# Changing a minibinder against a Roseobacter acylphosphatase

The target is an acylphosphatase from an uncultured Roseobacter species.

Target sequence: MTCGAILTLTGQLSAESALPWIHHRGQLLNLAGWVRREDDQTIRMALAGPEPLIEAMEIACSLGPGDVLVDTITRARHTFDEKPDTFVML

Starting binder: SLEEEYREKLERFIRDMGLDVRSPSLEATEIRGGVRVDFDLEFRNNVRVRARMDVRDGQIVSADIVVEGPEEGRDEAKVMAAEAMAYLAQ

Every structure and binding outcome here comes from computation, and none has been measured.

## Binder strand 4 and helix 2

Trial 1: what do V61→M, D64→V and K78→A do to the starting binder?

Prediction: Computed binding is essentially unchanged, so the start remains the best design so far. M61 keeps the hydrogen bond to target M1, which runs between backbones, and position 64 hardly meets the target in either form. A78 gives up a salt bridge to target E55 and most of its contact with I59, suggesting that the lysine contributes little overall.

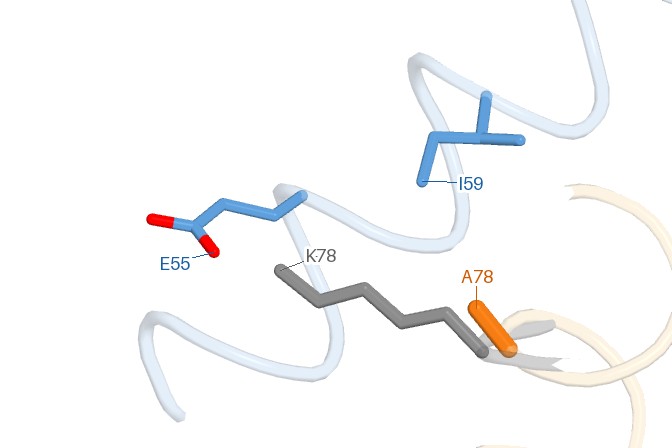
K78→A beside target E55 and I59, with the old side chain gray, the new one orange and target residues blue. Dashes in these pictures mark polar contacts in a single prediction; only those that persist from model to model count as bonds in the text.

Trial 2: how does the binder respond to A63→E, D75→E and E76→R?

Prediction: Affinity is predicted to fall. E63 still rests on target P52 and E75 on target I59, while R76 largely leaves target L63. Putting a charge against a nonpolar proline ring may be costly, but the changes cannot be separated here.

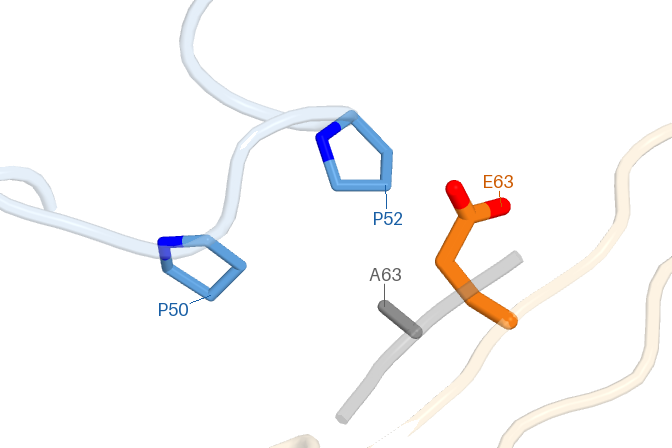
A63→E near target P50 and P52.

Trial 3: what follows from D75→V, A82→E and E83→I, all in helix 2?

Prediction: Computed binding drops steeply, and the binder can no longer be placed reliably. In the starting design, E83 forms a salt bridge with target R25, which isoleucine cannot do, and A82 faces target L29, L53 and A56, an unpromising setting for a charge. Either could matter, as could replacing D75 beside target I59.

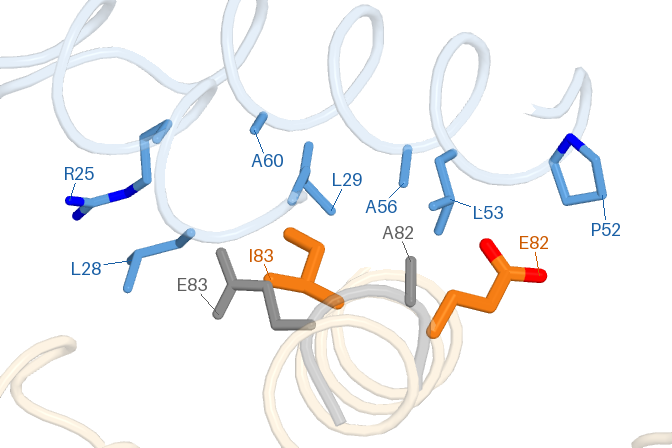
E83→I and A82→E near target R25, L28, L29, L53 and A56.

Trial 4: what about A63→Q alone?

Prediction: The variant is predicted to bind more weakly. Q63 still lies against target P52, but binder I60 loses its contact with target P50. The longer side chain may keep strand 4 from settling close to the prolines.

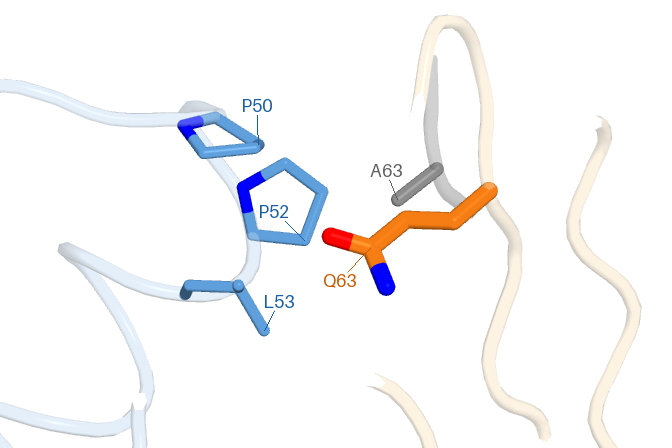
A63→Q beside target P50, P52 and L53.

Trial 5: how do K78→M and A82→S fare?

Prediction: Predicted affinity is much lower. M78 trades the salt bridge for broad contact with target P52, E55, A56 and I59, yet binder E83 slips off target L29. S82, like the alanine, only grazes target L29, L53 and A56. Its hydroxyl may suit that nonpolar patch poorly, though the contacts leave the size of the drop unexplained.

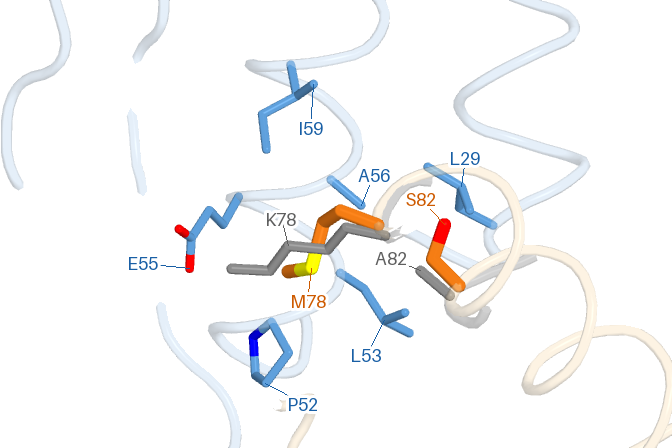
K78→M and A82→S with target L29, P52, L53, E55, A56 and I59.

Trial 6: what happens with V79→I and E83→H?

Prediction: The pair is predicted to impair binding. I79 keeps valine's contacts with target I59 and A60, and H83 stays on target L28 and L29, but the salt bridge to R25 goes. Binder E76 and K78 also lose their packing against target L63 and I59, respectively, hinting that the helix sits less snugly.

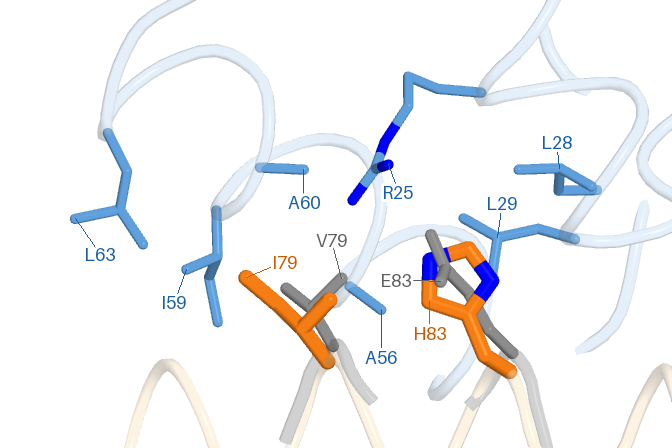
V79→I and E83→H near target R25, L28, L29, I59 and A60.

## Around target N30, P50 and P52

Trial 7: what do I60→V, K78→F and A86→G do together?

Prediction: Predicted affinity rises, and all three carry forward into the best design so far. F78 spreads its ring across target P52, E55, A56 and I59. Where I60 touched target P50, V60 meets N30 and L53, and its backbone hydrogen-bonds to N30. Binder G58 also bonds to N30, and A63 reaches target P50, while G86 largely gives up target L29.

Smaller residues at 60 and 86 may let the binder sit closer. No change is isolated, and M78 reached the same residues in trial 5, so the ring cannot simply take the credit.

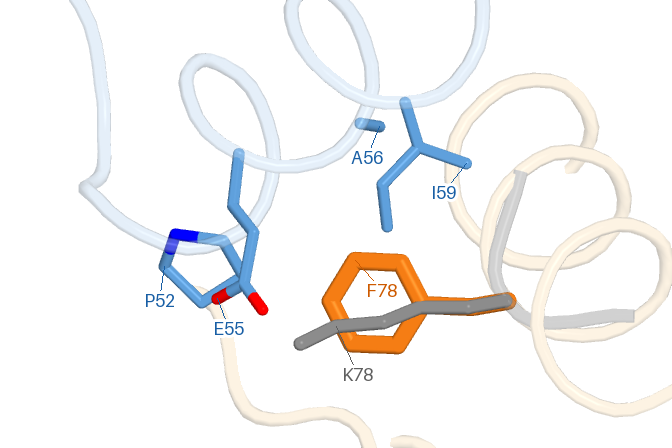
K78→F against target P52, E55, A56 and I59.

Trial 8: on this new background, how do A63→W and M85→Y fare?

Prediction: Computed binding goes down sharply. Y85 makes fuller contact with target L53 than methionine does, but W63 loses target P50, keeping only P52. The hydrogen bonds from binder G58 and V60 to target N30 also vanish. The added bulk plausibly pries the strand away.

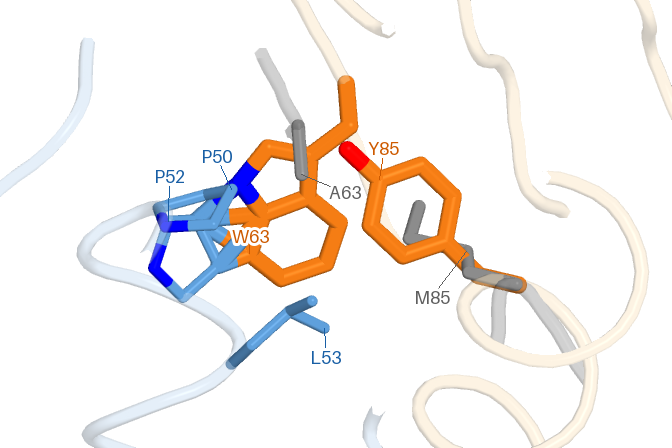
A63→W and M85→Y beside target P50, P52 and L53.

Trial 9: what is the effect of E83→L and Q90→F?

Prediction: Predicted affinity falls. L83 preserves contact with target L28 and L29 but cannot pair with R25, and binder E76 comes off target L63. F90, like the glutamine, merely brushes target Q27 and N30. The missing charge is a likely contributor.

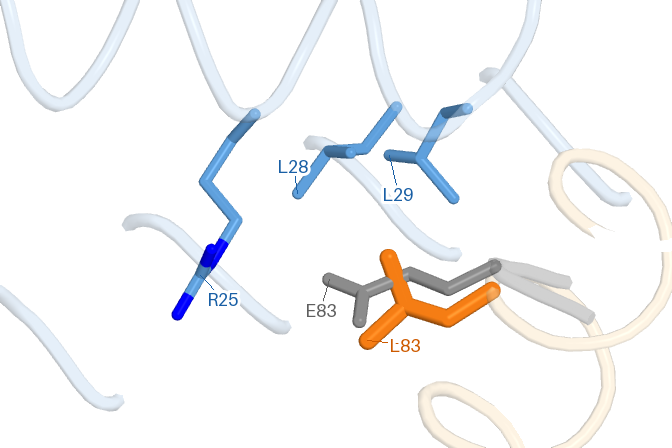
E83→L beside target R25, L28 and L29.

Trial 10: what comes of E83→A with Y87→R?

Prediction: This design is predicted to bind more weakly, and in a different pose. A83 has no salt bridge and only skims target L29, L53 and A56. Position 87 moves from the edge of target L28 to the edge of P52. E83 may help fix where the helix lands.

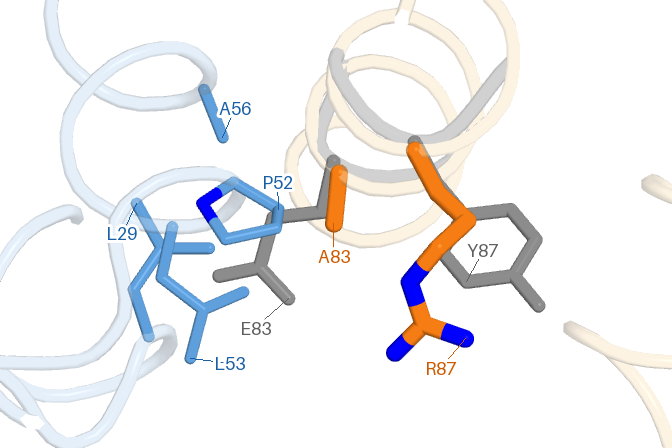
E83→A and Y87→R near target L29, P52, L53 and A56, with the old binder laid onto the new pose.

Trial 11: what does A63→R do by itself?

Prediction: Predicted affinity is far lower, and no dependable pose emerges. Alanine's methyl group fits against target P50 and P52. A long, charged arginine probably has no room there, in keeping with the other enlargements at this position.

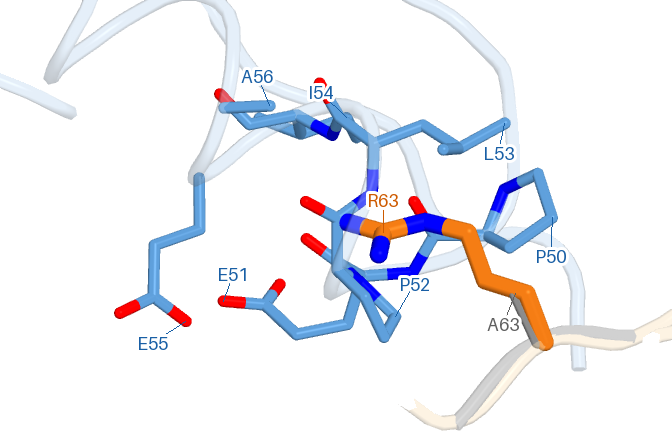
A63→R near target P50, P52 and L53, with the variant laid onto the earlier design's pose.

Trial 12: and E83→P by itself?

Prediction: The change is predicted to impair binding severely. P83 still touches target L28 and L29, but the R25 salt bridge is gone. So are binder G58's bond to target N30 and the contacts of binder E76 with target L63 and binder F78 with target P52. Proline lacks the backbone NH a helix needs, so distortion probably compounds the lost charge.

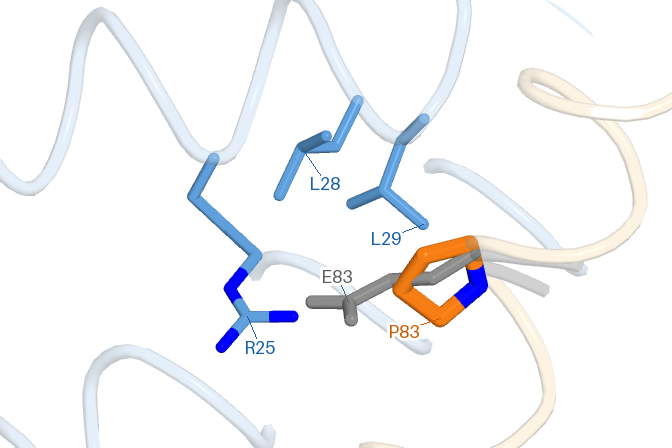
E83→P beside target R25, L28 and L29.

## The target's loops and the binder's strands

Trial 13: how do M53→S and Q59→K change things?

Prediction: Computed binding goes up, and both join the best design so far. Binder position 53 has no lasting target contact either way. Q59 only grazes target N30 and D85, whereas K59 hydrogen-bonds to the D85 backbone. Binder Q90 gains a bond to the backbone of target Q27, though V79 loses target A56. Lysine's reach makes it the likelier contributor, but it is not tested alone.

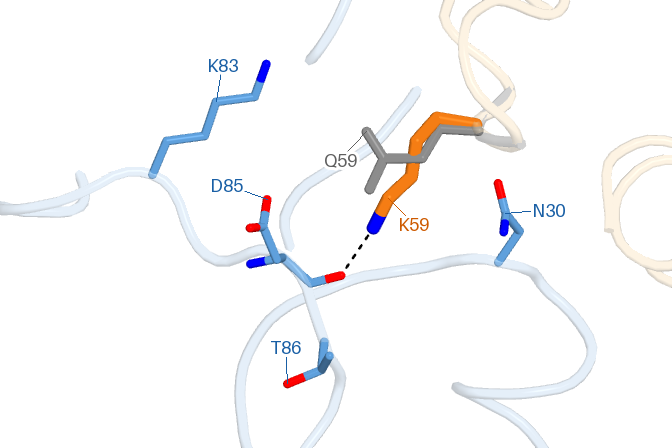
Q59→K near target N30, K83, D85 and T86.

Trial 14: what happens with V60→N, E83→W and Q90→H?

Prediction: Predicted affinity plunges, and the binder adopts another pose. N60 leaves target N30, P50 and L53 for E55 and I59. W83 lies on target L29 and L53 without a salt bridge, and H90 bonds to target E55 instead of Q27. These new contacts apparently cannot replace the old ones.

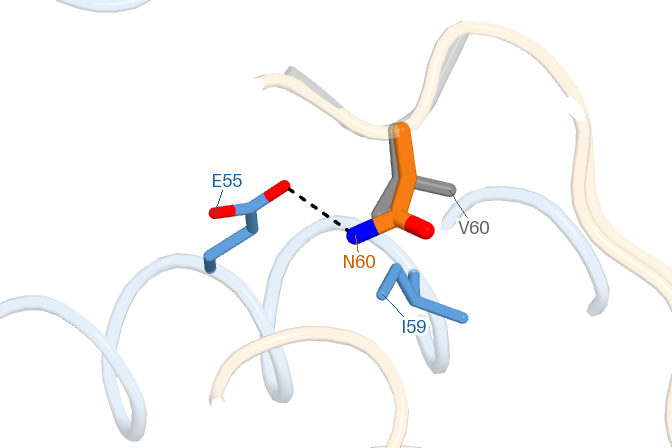
V60→N with target E55 and I59, the old binder laid onto the new pose.

Trial 15: what about A63→L, E76→L and E83→D?

Prediction: Computed binding goes down. D83 keeps the salt bridge to target R25 but no longer reaches L29, and L76 scarcely meets target L63. Binder L63 swaps target P50 for L53, while binder V60 and I65 come off target P50 and P52, respectively. Q90 gains a bond to the backbone of target L28. Crowding at binder position 63 may again contribute, even with a nonpolar residue.

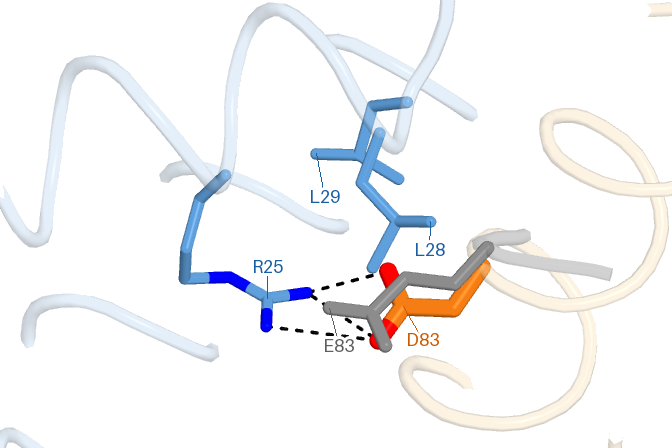
E83→D beside target R25, L28 and L29.

Trial 16: what does I65→L do alone?

Prediction: The variant is predicted to bind more tightly and becomes the best design so far. L65 actually touches target P52 less than isoleucine does. However, binder V79 regains target A56, and Y87 forms a backbone-to-backbone hydrogen bond with target L28. The benefit seems indirect, perhaps because moving the side chain's branch lets helix 2 settle.

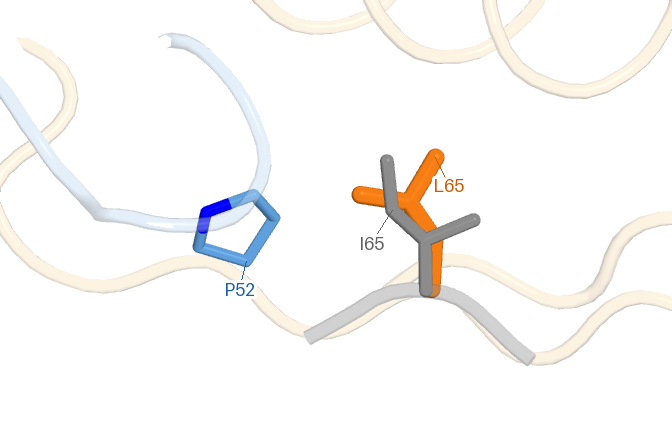
I65→L beside target P52.

## Target L28, L63 and D85

Trial 17: what is the effect of Y87→A?

Prediction: Predicted affinity holds steady, and Y87 stays. A87 makes the same backbone hydrogen bond to target L28, so the aromatic ring appears dispensable.

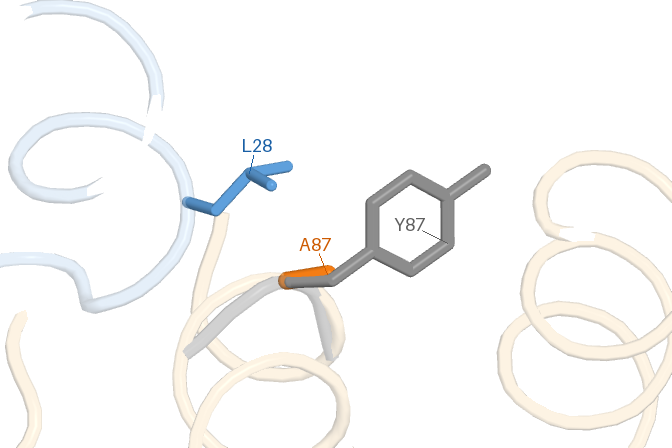
Y87→A beside target L28.

Trial 18: how do K59→R and E76→S fare?

Prediction: Computed binding is about level, and neither is kept. R59 donates a hydrogen bond to the backbone of target D85, as lysine does. S76 retains little contact with target L63, and binder V60 stops packing against target N30. Those contacts seem minor, unless arginine offsets their loss.

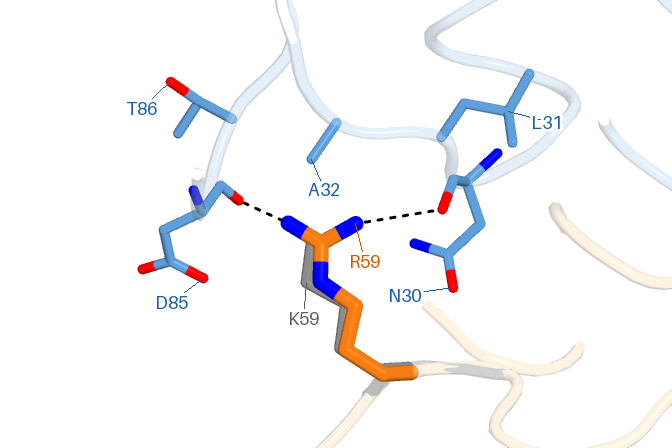
K59→R near target N30, D85 and T86.

## What this target wants

The best design overall comes from trial 16 and carries M53→S, Q59→K, I60→V, I65→L, K78→F and A86→G. Its interface is modelled with confidence, and its predicted affinity is far higher than the start's.

Final binder: SLEEEYREKLERFIRDMGLDVRSPSLEATEIRGGVRVDFDLEFRNNVRVRARSDVRDGKVVSADLVVEGPEEGRDEAFVMAAEAMGYLAQ

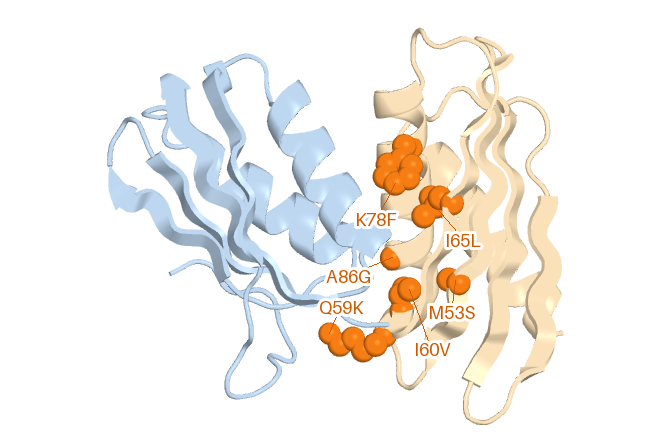
The final complex, with the target pale blue, the binder pale orange and side chains that differ from the start shown as orange spheres.

On strand 4, the predictions favor a close fit: alanine at binder position 63 against target P50 and P52, valine at 60 by target N30, P50 and L53, and leucine over isoleucine at 65. A long, basic residue at 59 reaches the backbone of target D85.

On helix 2, they favor nonpolar F78 and V79 over the target patch around A56 and I59, flanked by binder D75 and E76. Glutamate suits 83, probably because it both pairs with target R25 and lies along L28 and L29. Every design replacing it has lower predicted affinity, although only proline is tested alone.

Backbone hydrogen bonds complete the interface: binder G58 and V60 to target N30, V61 to target M1, and Y87 to target L28, with Q90 reaching the backbone of target Q27. Side chains at 61 and 87 appear to have some freedom.

The predictions argue against enlarging binder A63, giving up E83 or putting proline in helix 2 and, more tentatively, against polar residues at 60 or 82. An added local contact seems to be worth little if the rest of the interface loosens.